# Designing a minibinder against a DUF4376 protein from Dickeya

The starting design is a 73-residue minibinder that rests a strand and a helix against its target, a DUF4376 domain-containing protein from Dickeya.

Target sequence: MSDYQLYYWWNPVLRESTVLDEPRDISNEGYIRVPTDRPHPMTVWDTATESWVVAPDLAPPYIAAQRYQVEQAGVTFSGHAYSTTRESRGLLDGKAICALQNESYTCRWKMANGEFVTLSAPDVLAAHAAIDSYVEACFSHEESLLLLVASGGFTLDMLTQGWPSQAL

Starting binder sequence: RYRVRFKNGDTVEMSEEDLEEMMEFVEAAKAGEISPEEAYALIDSIDNAPLRARVDNLRYSGLDVEVEELDDR

Computed backbone of the complex, before any changes:
Amino acid sequence: MSDYQLYYWWNPVLRESTVLDEPRDISNEGYIRVPTDRPHPMTVWDTATESWVVAPDLAPPYIAAQRYQVEQAGVTFSGHAYSTTRESRGLLDGKAICALQNESYTCRWKMANGEFVTLSAPDVLAAHAAIDSYVEACFSHEESLLLLVASGGFTLDMLTQGWPSQAL
Amino acid sequence: RYRVRFKNGDTVEMSEEDLEEMMEFVEAAKAGEISPEEAYALIDSIDNAPLRARVDNLRYSGLDVEVEELDDR
């Protein structure tokens, strides 16, 4: 069952692929036989180059999804693991307001690893600024990738490359 | 024998046994009993090479799939 030949098929009209574990011919359904599996749903088979290439109209949603995941993947800042979920960032915004209004402000912050850390007002402001810069860099990279899509320079490998370091 | 269609239109064919196993994980995730990431990992562990080639479609398209029973005549 787990050691068998796979047969890859591509429908260029519907832009759909399928995989069979038997040599059944499905060309009557509009499919053509291709030598390799579709590497990602943003790719289409290019008969001229005999390869899978990124379709510019299919790439943006996947780039946005990757940015969304990396944006919320958390960071390490000043030796502590901060959550960067949108909920956590919203709570930290509230702490930053308190820190701006009272230079002696302190709070206990629950880190992504469960550790409770006392943050001074400068600590809150520094963490807030660092996380904001990280998220900004995530969106800046997404924009750079979208420009590459528009210019024809985007390749599938770039989907996972160049995102900001989580070690701030 | 069943054909499963993902949101992007890609399909995979599988046995009733594999379909039942895959749908158990999909429905558990939709009910909130496991996370979507746990469901993707469990589906990836199913002994079905065509399905493993398509598991990323669930990550990209969500847990909505269409199922068609194939009438092999």

All the structures here are computed, and each effect on binding reflects how a prediction model judges the interface, with nothing measured in the laboratory.

The binder's second strand pairs with a target strand around Ser17 and Thr18. Nearby, binder Arg3, Arg5, Asp10 and Glu13 form salt bridges with target Glu29, Glu16, Arg38 and Arg24, respectively. The binder's third helix runs from target Tyr4 and Leu6, past Val19 and Asp37, to a patch made of His40, Pro41 and Tyr62.

Each variant is built on and compared with the reference, the best design so far. A swap is carried forward only if its variant becomes the new reference.

1. Binder Glu13, in the second strand, lies against target Leu20 and pairs with Arg24, while binder Asp47, in a loop, only grazes target Met1 and Ser2. What do Glu13Ile and Asp47Ala do together? Prediction: The variant ranks far worse, and the binder can no longer be placed reliably on the target. Losing the salt bridge to Arg24 is a plausible cause, but the effects of the two swaps cannot be separated.

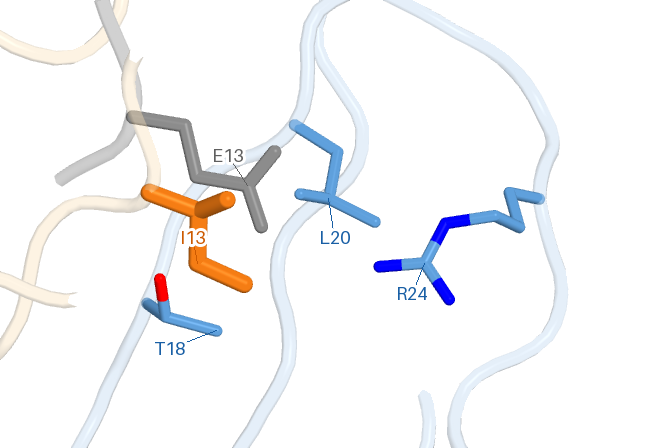
Glu13Ile is shown with target Thr18, Leu20 and Arg24, with the old side chain in gray, the new one in orange and target residues in blue. The close-ups each come from a single predicted structure, whose polar contacts are dashed; the discussion ignores those that don't recur across predictions.

2. What follows from Asp47Trp alone, at the loop position that skims target Met1 and Ser2? Prediction: This swap is expected to hurt, and it leaves the binding geometry uncertain. The aspartate's faint contacts do not explain the result, though the loop may depend on it for its shape.

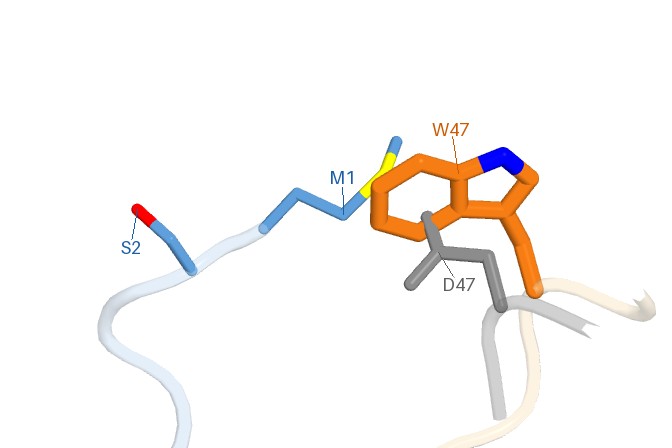
Asp47Trp is shown with target Met1 and Ser2.

3. Binder Ala49, near the start of the third helix, rests on target Tyr4 and Leu6 and hydrogen-bonds to Tyr4 through its backbone. How does Ala49Pro fare? Prediction: It ranks better and becomes the reference. Proline stays against Tyr4 but gives up the hydrogen bond and the Leu6 contact, and binder Glu13 loses its packing with target Leu20. Since the contacts show no gain, the benefit may come from proline stiffening the first turn of the helix, where its ring is usually well tolerated.

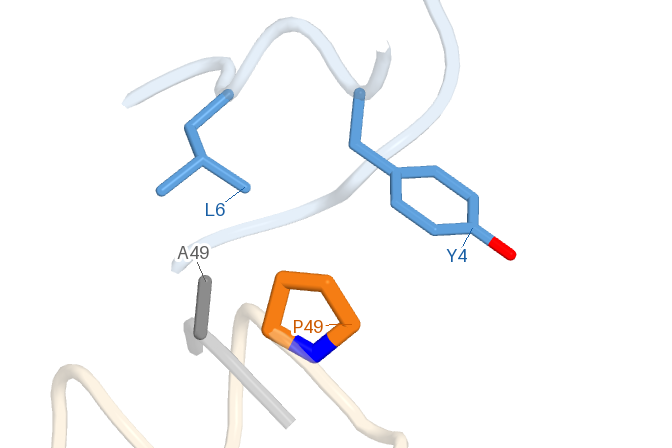
Ala49Pro is shown with target Tyr4 and Leu6.

4. Binder Thr11, in the second strand, pairs backbone to backbone with target Ser17 and hydrogen-bonds to Thr18 through both backbone and side chain. What happens when Thr11Val trades its hydroxyl for a methyl group? Prediction: The variant ranks worse. Valine keeps the Ser17 pairing and leans on target Glu16 and Thr18, but the hydrogen bonds to Thr18 disappear. Binder Asn8 and Gly9 gain backbone bonds to target Arg38 and Ser17, respectively, while binder Asp10 loses part of its hold on Ser17 and binder Arg3 nears the like charge of target Arg24. In this setting, the gains apparently fail to cover the losses.

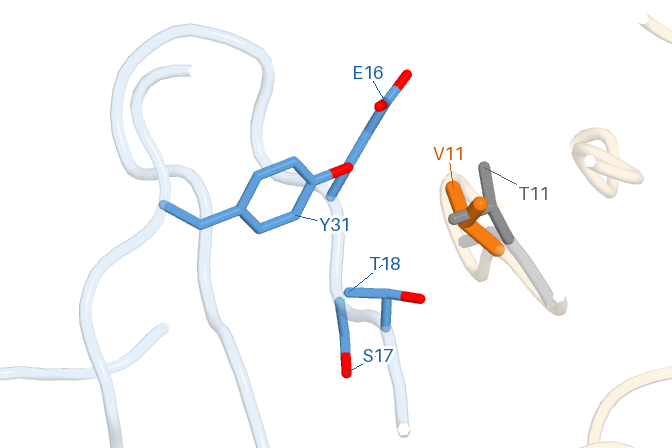
Thr11Val is shown with target Glu16, Ser17, Thr18 and Tyr31.

5. Binder Pro50, in the third helix, nestles against target Leu6, Val19 and Asp21. What is the effect of Pro50Arg? Prediction: It is expected to hurt badly, and no dependable arrangement of the complex emerges. Although arginine could in principle pair with Asp21, this partly hydrophobic spot probably suits a compact, rigid ring better than a long charged chain.

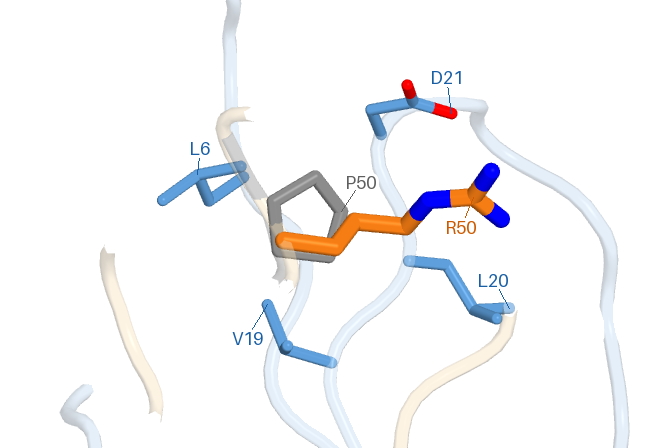
Pro50Arg is shown with target Leu6, Val19, Leu20 and Asp21.

6. The reference still has Thr11, hydrogen-bonded to target Ser17 and Thr18. Where does Thr11Leu rank? Prediction: It ranks far worse, with the binder's placement left in doubt. Leucine lacks the hydroxyl, as valine does, and adds bulk that the strand may struggle to accommodate with its present neighbors.

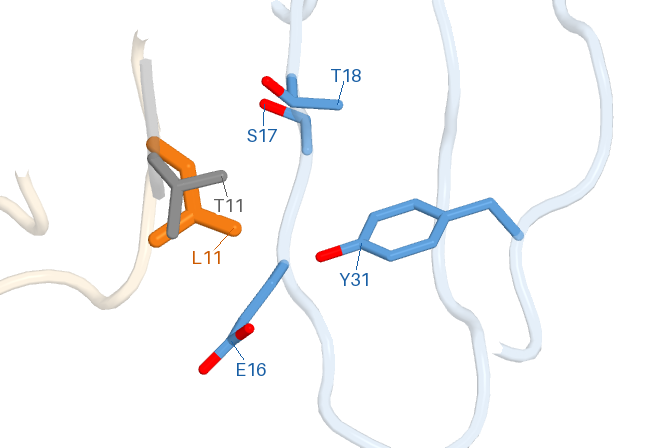
Thr11Leu is shown with target Glu16, Ser17, Thr18 and Tyr31.

7. Binder Asp10, in the second strand, sits against target Ser17, hydrogen-bonds to its backbone and side chain, and forms a salt bridge with Arg38. What does Asp10Ser change? Prediction: The swap is expected to hurt. Serine only brushes Ser17 and has no charge to offer Arg38. Binder Arg5 gains packing on target Glu16, and binder Asn8 and Gly9 gain backbone bonds to the target, but these seem not to make up for the carboxylate.

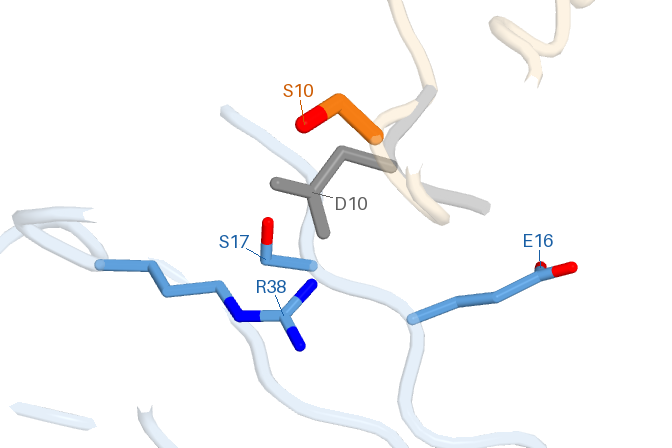
Asp10Ser is shown with target Glu16, Ser17 and Arg38.

8. Binder Asn8, in the loop between the first two strands, touches target Pro41, and binder Thr11 bonds to target Ser17 and Thr18. How does the combination of Asn8Gly and Thr11Val fare? Prediction: It ranks better, and both swaps enter the reference. Gly8 makes a backbone hydrogen bond to target Arg38, while Val11 keeps the Ser17 pairing and lies against Glu16 and Thr18. Binder Gly9 now pairs with Ser17 as binder Asp10 lets go of it, binder Arg5 packs against Glu16, and binder Arg3 approaches target Arg24. Because Thr11Val alone ranks worse, Asn8Gly is what makes the difference between those two variants. Their contacts are similar, so glycine may help by letting the turn adopt this arrangement with less strain. Whether valine adds anything is unknown, as Gly8 is not tested with Thr11.

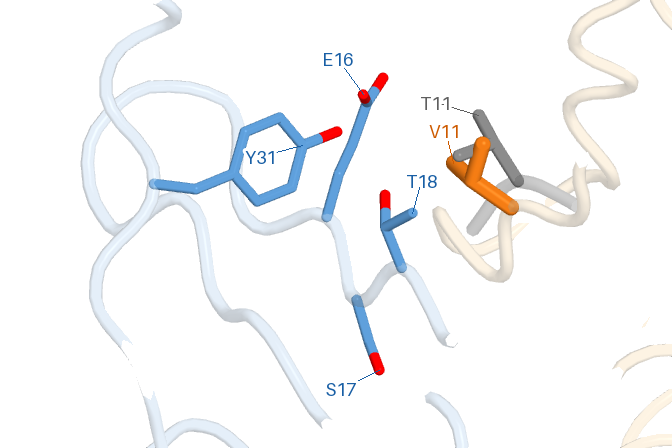
Thr11Val is shown with target Glu16, Ser17, Thr18 and Tyr31.

9. Binder Val11 now contacts target Glu16 and Thr18 while pairing with Ser17. What comes of Val11Arg? Prediction: The variant ranks worse. Arginine keeps the Ser17 pairing, adds a backbone bond to Thr18, forms a salt bridge with target Glu29, and both packs against and hydrogen-bonds to Tyr31. Binder Asp10 regains a bond to Serine 17 of the target, but binder Gly9 loses its pairing there. That loss, or the cost of pinning down a flexible side chain, may outweigh the added contacts.

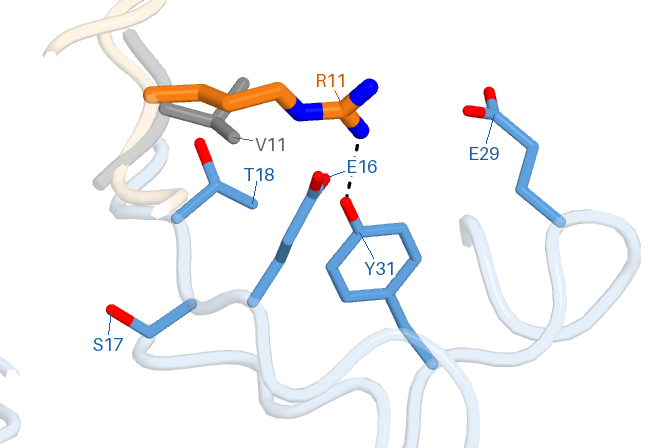
Val11Arg is shown with target Glu16, Ser17, Thr18, Glu29 and Tyr31.

10. Binder Arg3, in the first strand, forms a salt bridge with target Glu29 and also lies near the positive charge of target Arg24. How does Arg3Thr compare? Prediction: It ranks about the same, so the reference keeps Arg3. Threonine makes no lasting contact with the target. Elsewhere, binder Asp10 gains a bond to target Ser17 and binder Glu13 comes off target Leu20. Removing an attraction and a repulsion together may roughly cancel out.

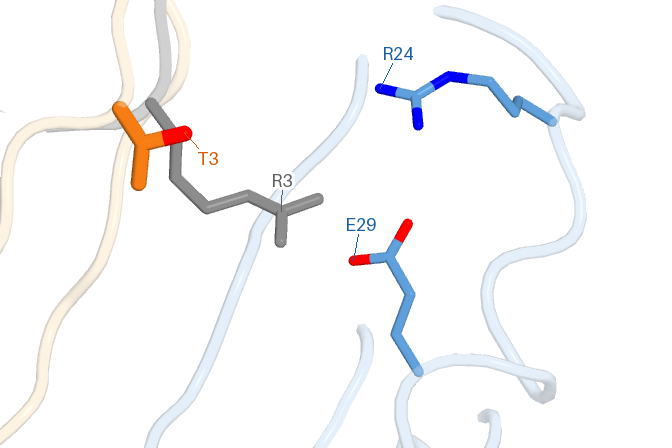
Arg3Thr is shown with target Arg24 and Glu29.

11. Binder Gly9 opens the second strand and shares a backbone hydrogen bond with target Ser17. What does Gly9Gln do? Prediction: It is expected to hurt greatly, and the modelled complex becomes unreliable. A side chain here may crowd the target's strand, or the exit from the turn may need backbone angles that only glycine adopts easily.

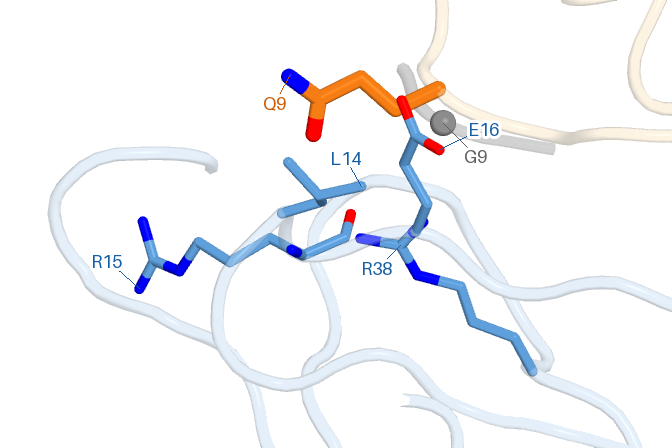
Gly9Gln is shown with target Leu14, Arg15, Glu16 and Arg38.

12. With Gly8 in the reference, binder Val11 lies on target Glu16 and Thr18 and pairs with Ser17. Where does Val11Leu rank? Prediction: It comes out roughly level, and valine stays. Leucine preserves those contacts and adds a backbone bond to Thr18, while binder Asp10 gains a bond to Ser17. Leucine at this position ranks far worse in variant 6, which still has Asn8, so the glycine turn appears to make position 11 more accepting of hydrophobic side chains.

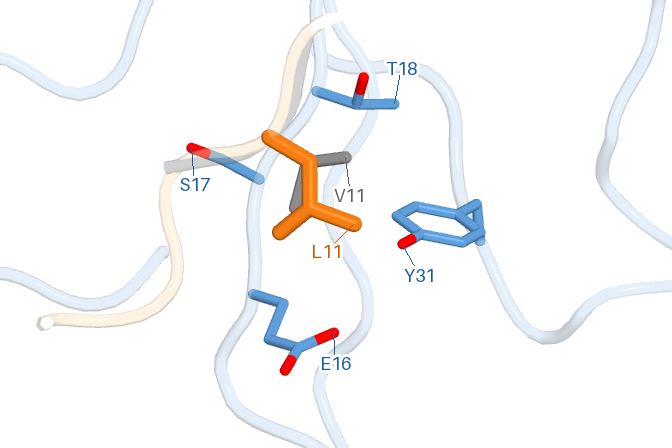
Val11Leu is shown with target Glu16, Ser17, Thr18 and Tyr31.

13. Binder Tyr60, toward the far end of the third helix, lies against target His40 and Pro41. What is the effect of Tyr60Ala? Prediction: The swap is expected to help, and this variant becomes the reference. Alanine touches His40, Pro41 and also target Tyr62. Binder Asn57 now packs against His40 and Pro41, and binder Ser61 against Pro41. Removing the large ring probably lets the helix itself settle closer to this patch.

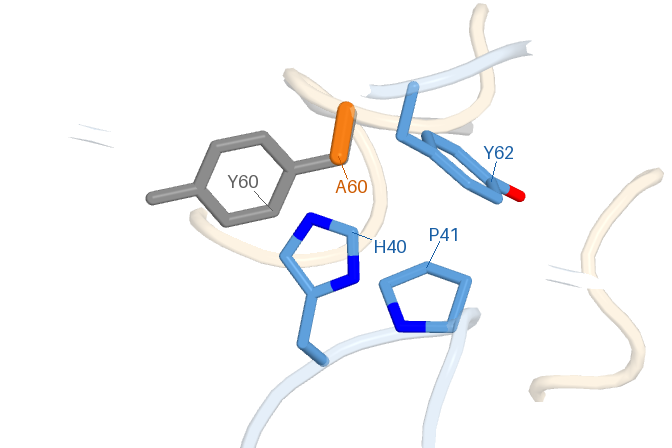
Tyr60Ala is shown with target His40, Pro41 and Tyr62.

14. In this reference, binder Asp10 meets the target through its salt bridge with Arg38. How does Asp10Ala fare? Prediction: It ranks worse. Alanine makes only glancing contact with target Ser17. Binder Val11 gains a backbone bond to target Thr18, but binder Asn57 and Ser61 lose their packing on target His40 and Pro41, respectively. Together with Asp10Ser, this suggests that the negative charge facing Arg38 is what matters here.

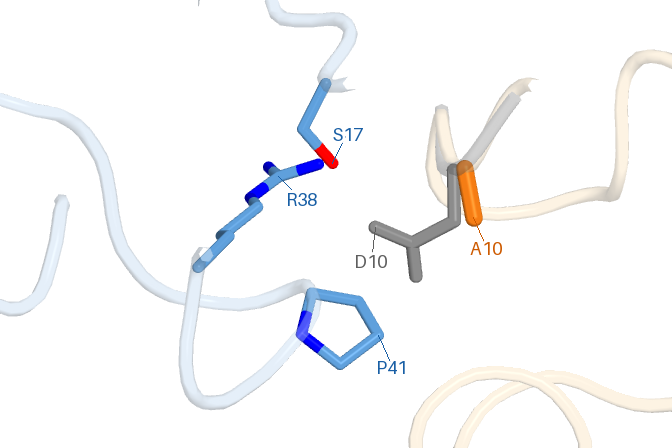
Asp10Ala is shown with target Ser17, Arg38 and Pro41.

15. Binder Arg54, midway along the third helix, hydrogen-bonds to the backbone and side chain of target Ser17, lies across Ser17 and Val19, and forms a salt bridge with Asp37. What does Arg54Lys bring? Prediction: The variant ranks better and takes over as the reference. Lysine retains all of these contacts except the bond to the Ser17 backbone. Binder Val11 meanwhile exchanges its packing on target Thr18 for a backbone hydrogen bond. The smaller charged group may fit more easily beside the paired strands, though the contacts alone do not settle the reason.

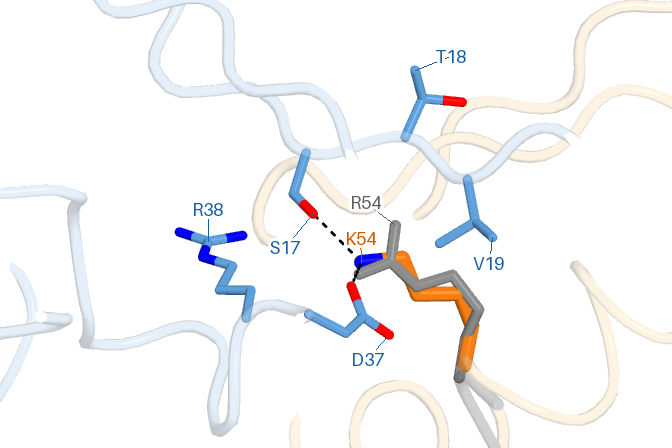
Arg54Lys is shown with target Ser17, Thr18, Val19, Asp37 and Arg38.

16. Binder Arg3 still forms its salt bridge with target Glu29. What happens with Arg3Tyr? Prediction: This swap is expected to hurt and is not kept. Tyrosine offers Glu29 a hydrogen bond in place of the salt bridge, and binder Lys54 loses its packing on target Val19. Since uncharged threonine is tolerated in an earlier reference, lost charge may not be the whole reason, and the bulky ring may also shift how the binder sits.

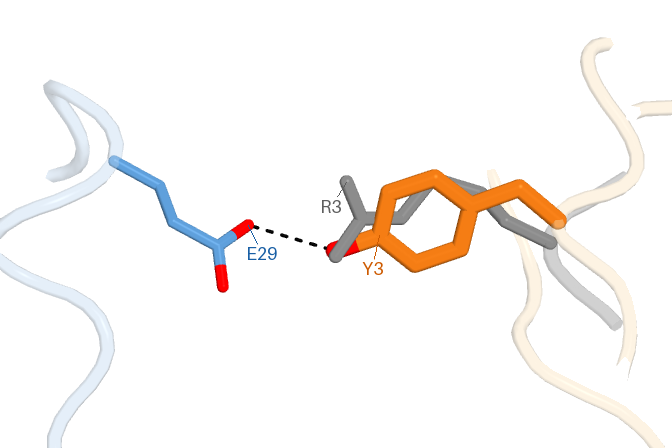
Arg3Tyr is shown with target Glu29.

The best design overall is variant 15, which carries Asn8Gly, Thr11Val, Ala49Pro, Arg54Lys and Tyr60Ala. It ranks far better than the starting design, and its interface is predicted with confidence.

Final binder sequence: RYRVRFKGGDVVEMSEEDLEEMMEFVEAAKAGEISPEEAYALIDSIDNPPLRAKVDNLRASGLDVEVEELDDR

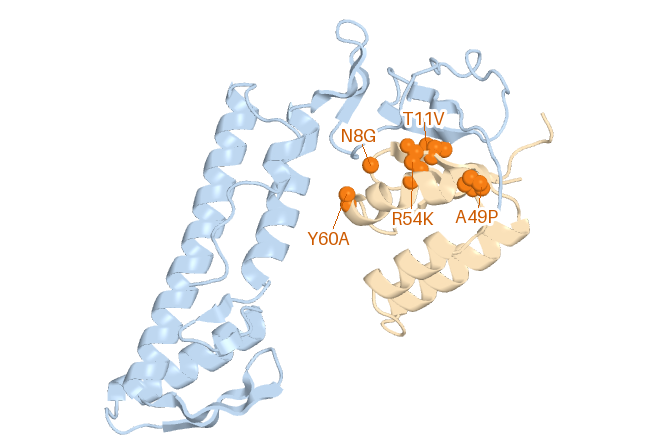
The whole final complex is shown with the target in pale blue, the binder in pale orange and the side chains that differ from the start as orange spheres.

Against this target, the predictions favor a binder strand that pairs with the backbone of target Ser17 through positions 9 and 11. They favor glycine at binder positions 8 and 9, aspartate at 10 facing target Arg38, and valine or leucine at 11, provided Gly8 is present. Salt bridges from binder Arg5 to target Glu16 and from binder Glu13 to target Arg24 flank the strand, although neither is tested alone. Along the helix, the predictions favor prolines at 49 and 50 against target Tyr4 and the stretch from Val19 to Asp21, and lysine at 54 reaching target Ser17 and Asp37. They also favor a small side chain at 60, which appears to let binder Asn57 and Ser61 join the patch around target Pro41.

The predictions disfavor removing the charge at binder position 10, placing glutamine at 9 or arginine at 11 or 50, and putting a large aromatic residue at 3 or 47. They also argue against changing Glu13 and Asp47 together to nonpolar residues, and against a hydrophobic side chain at 11 while Asn8 remains in the turn.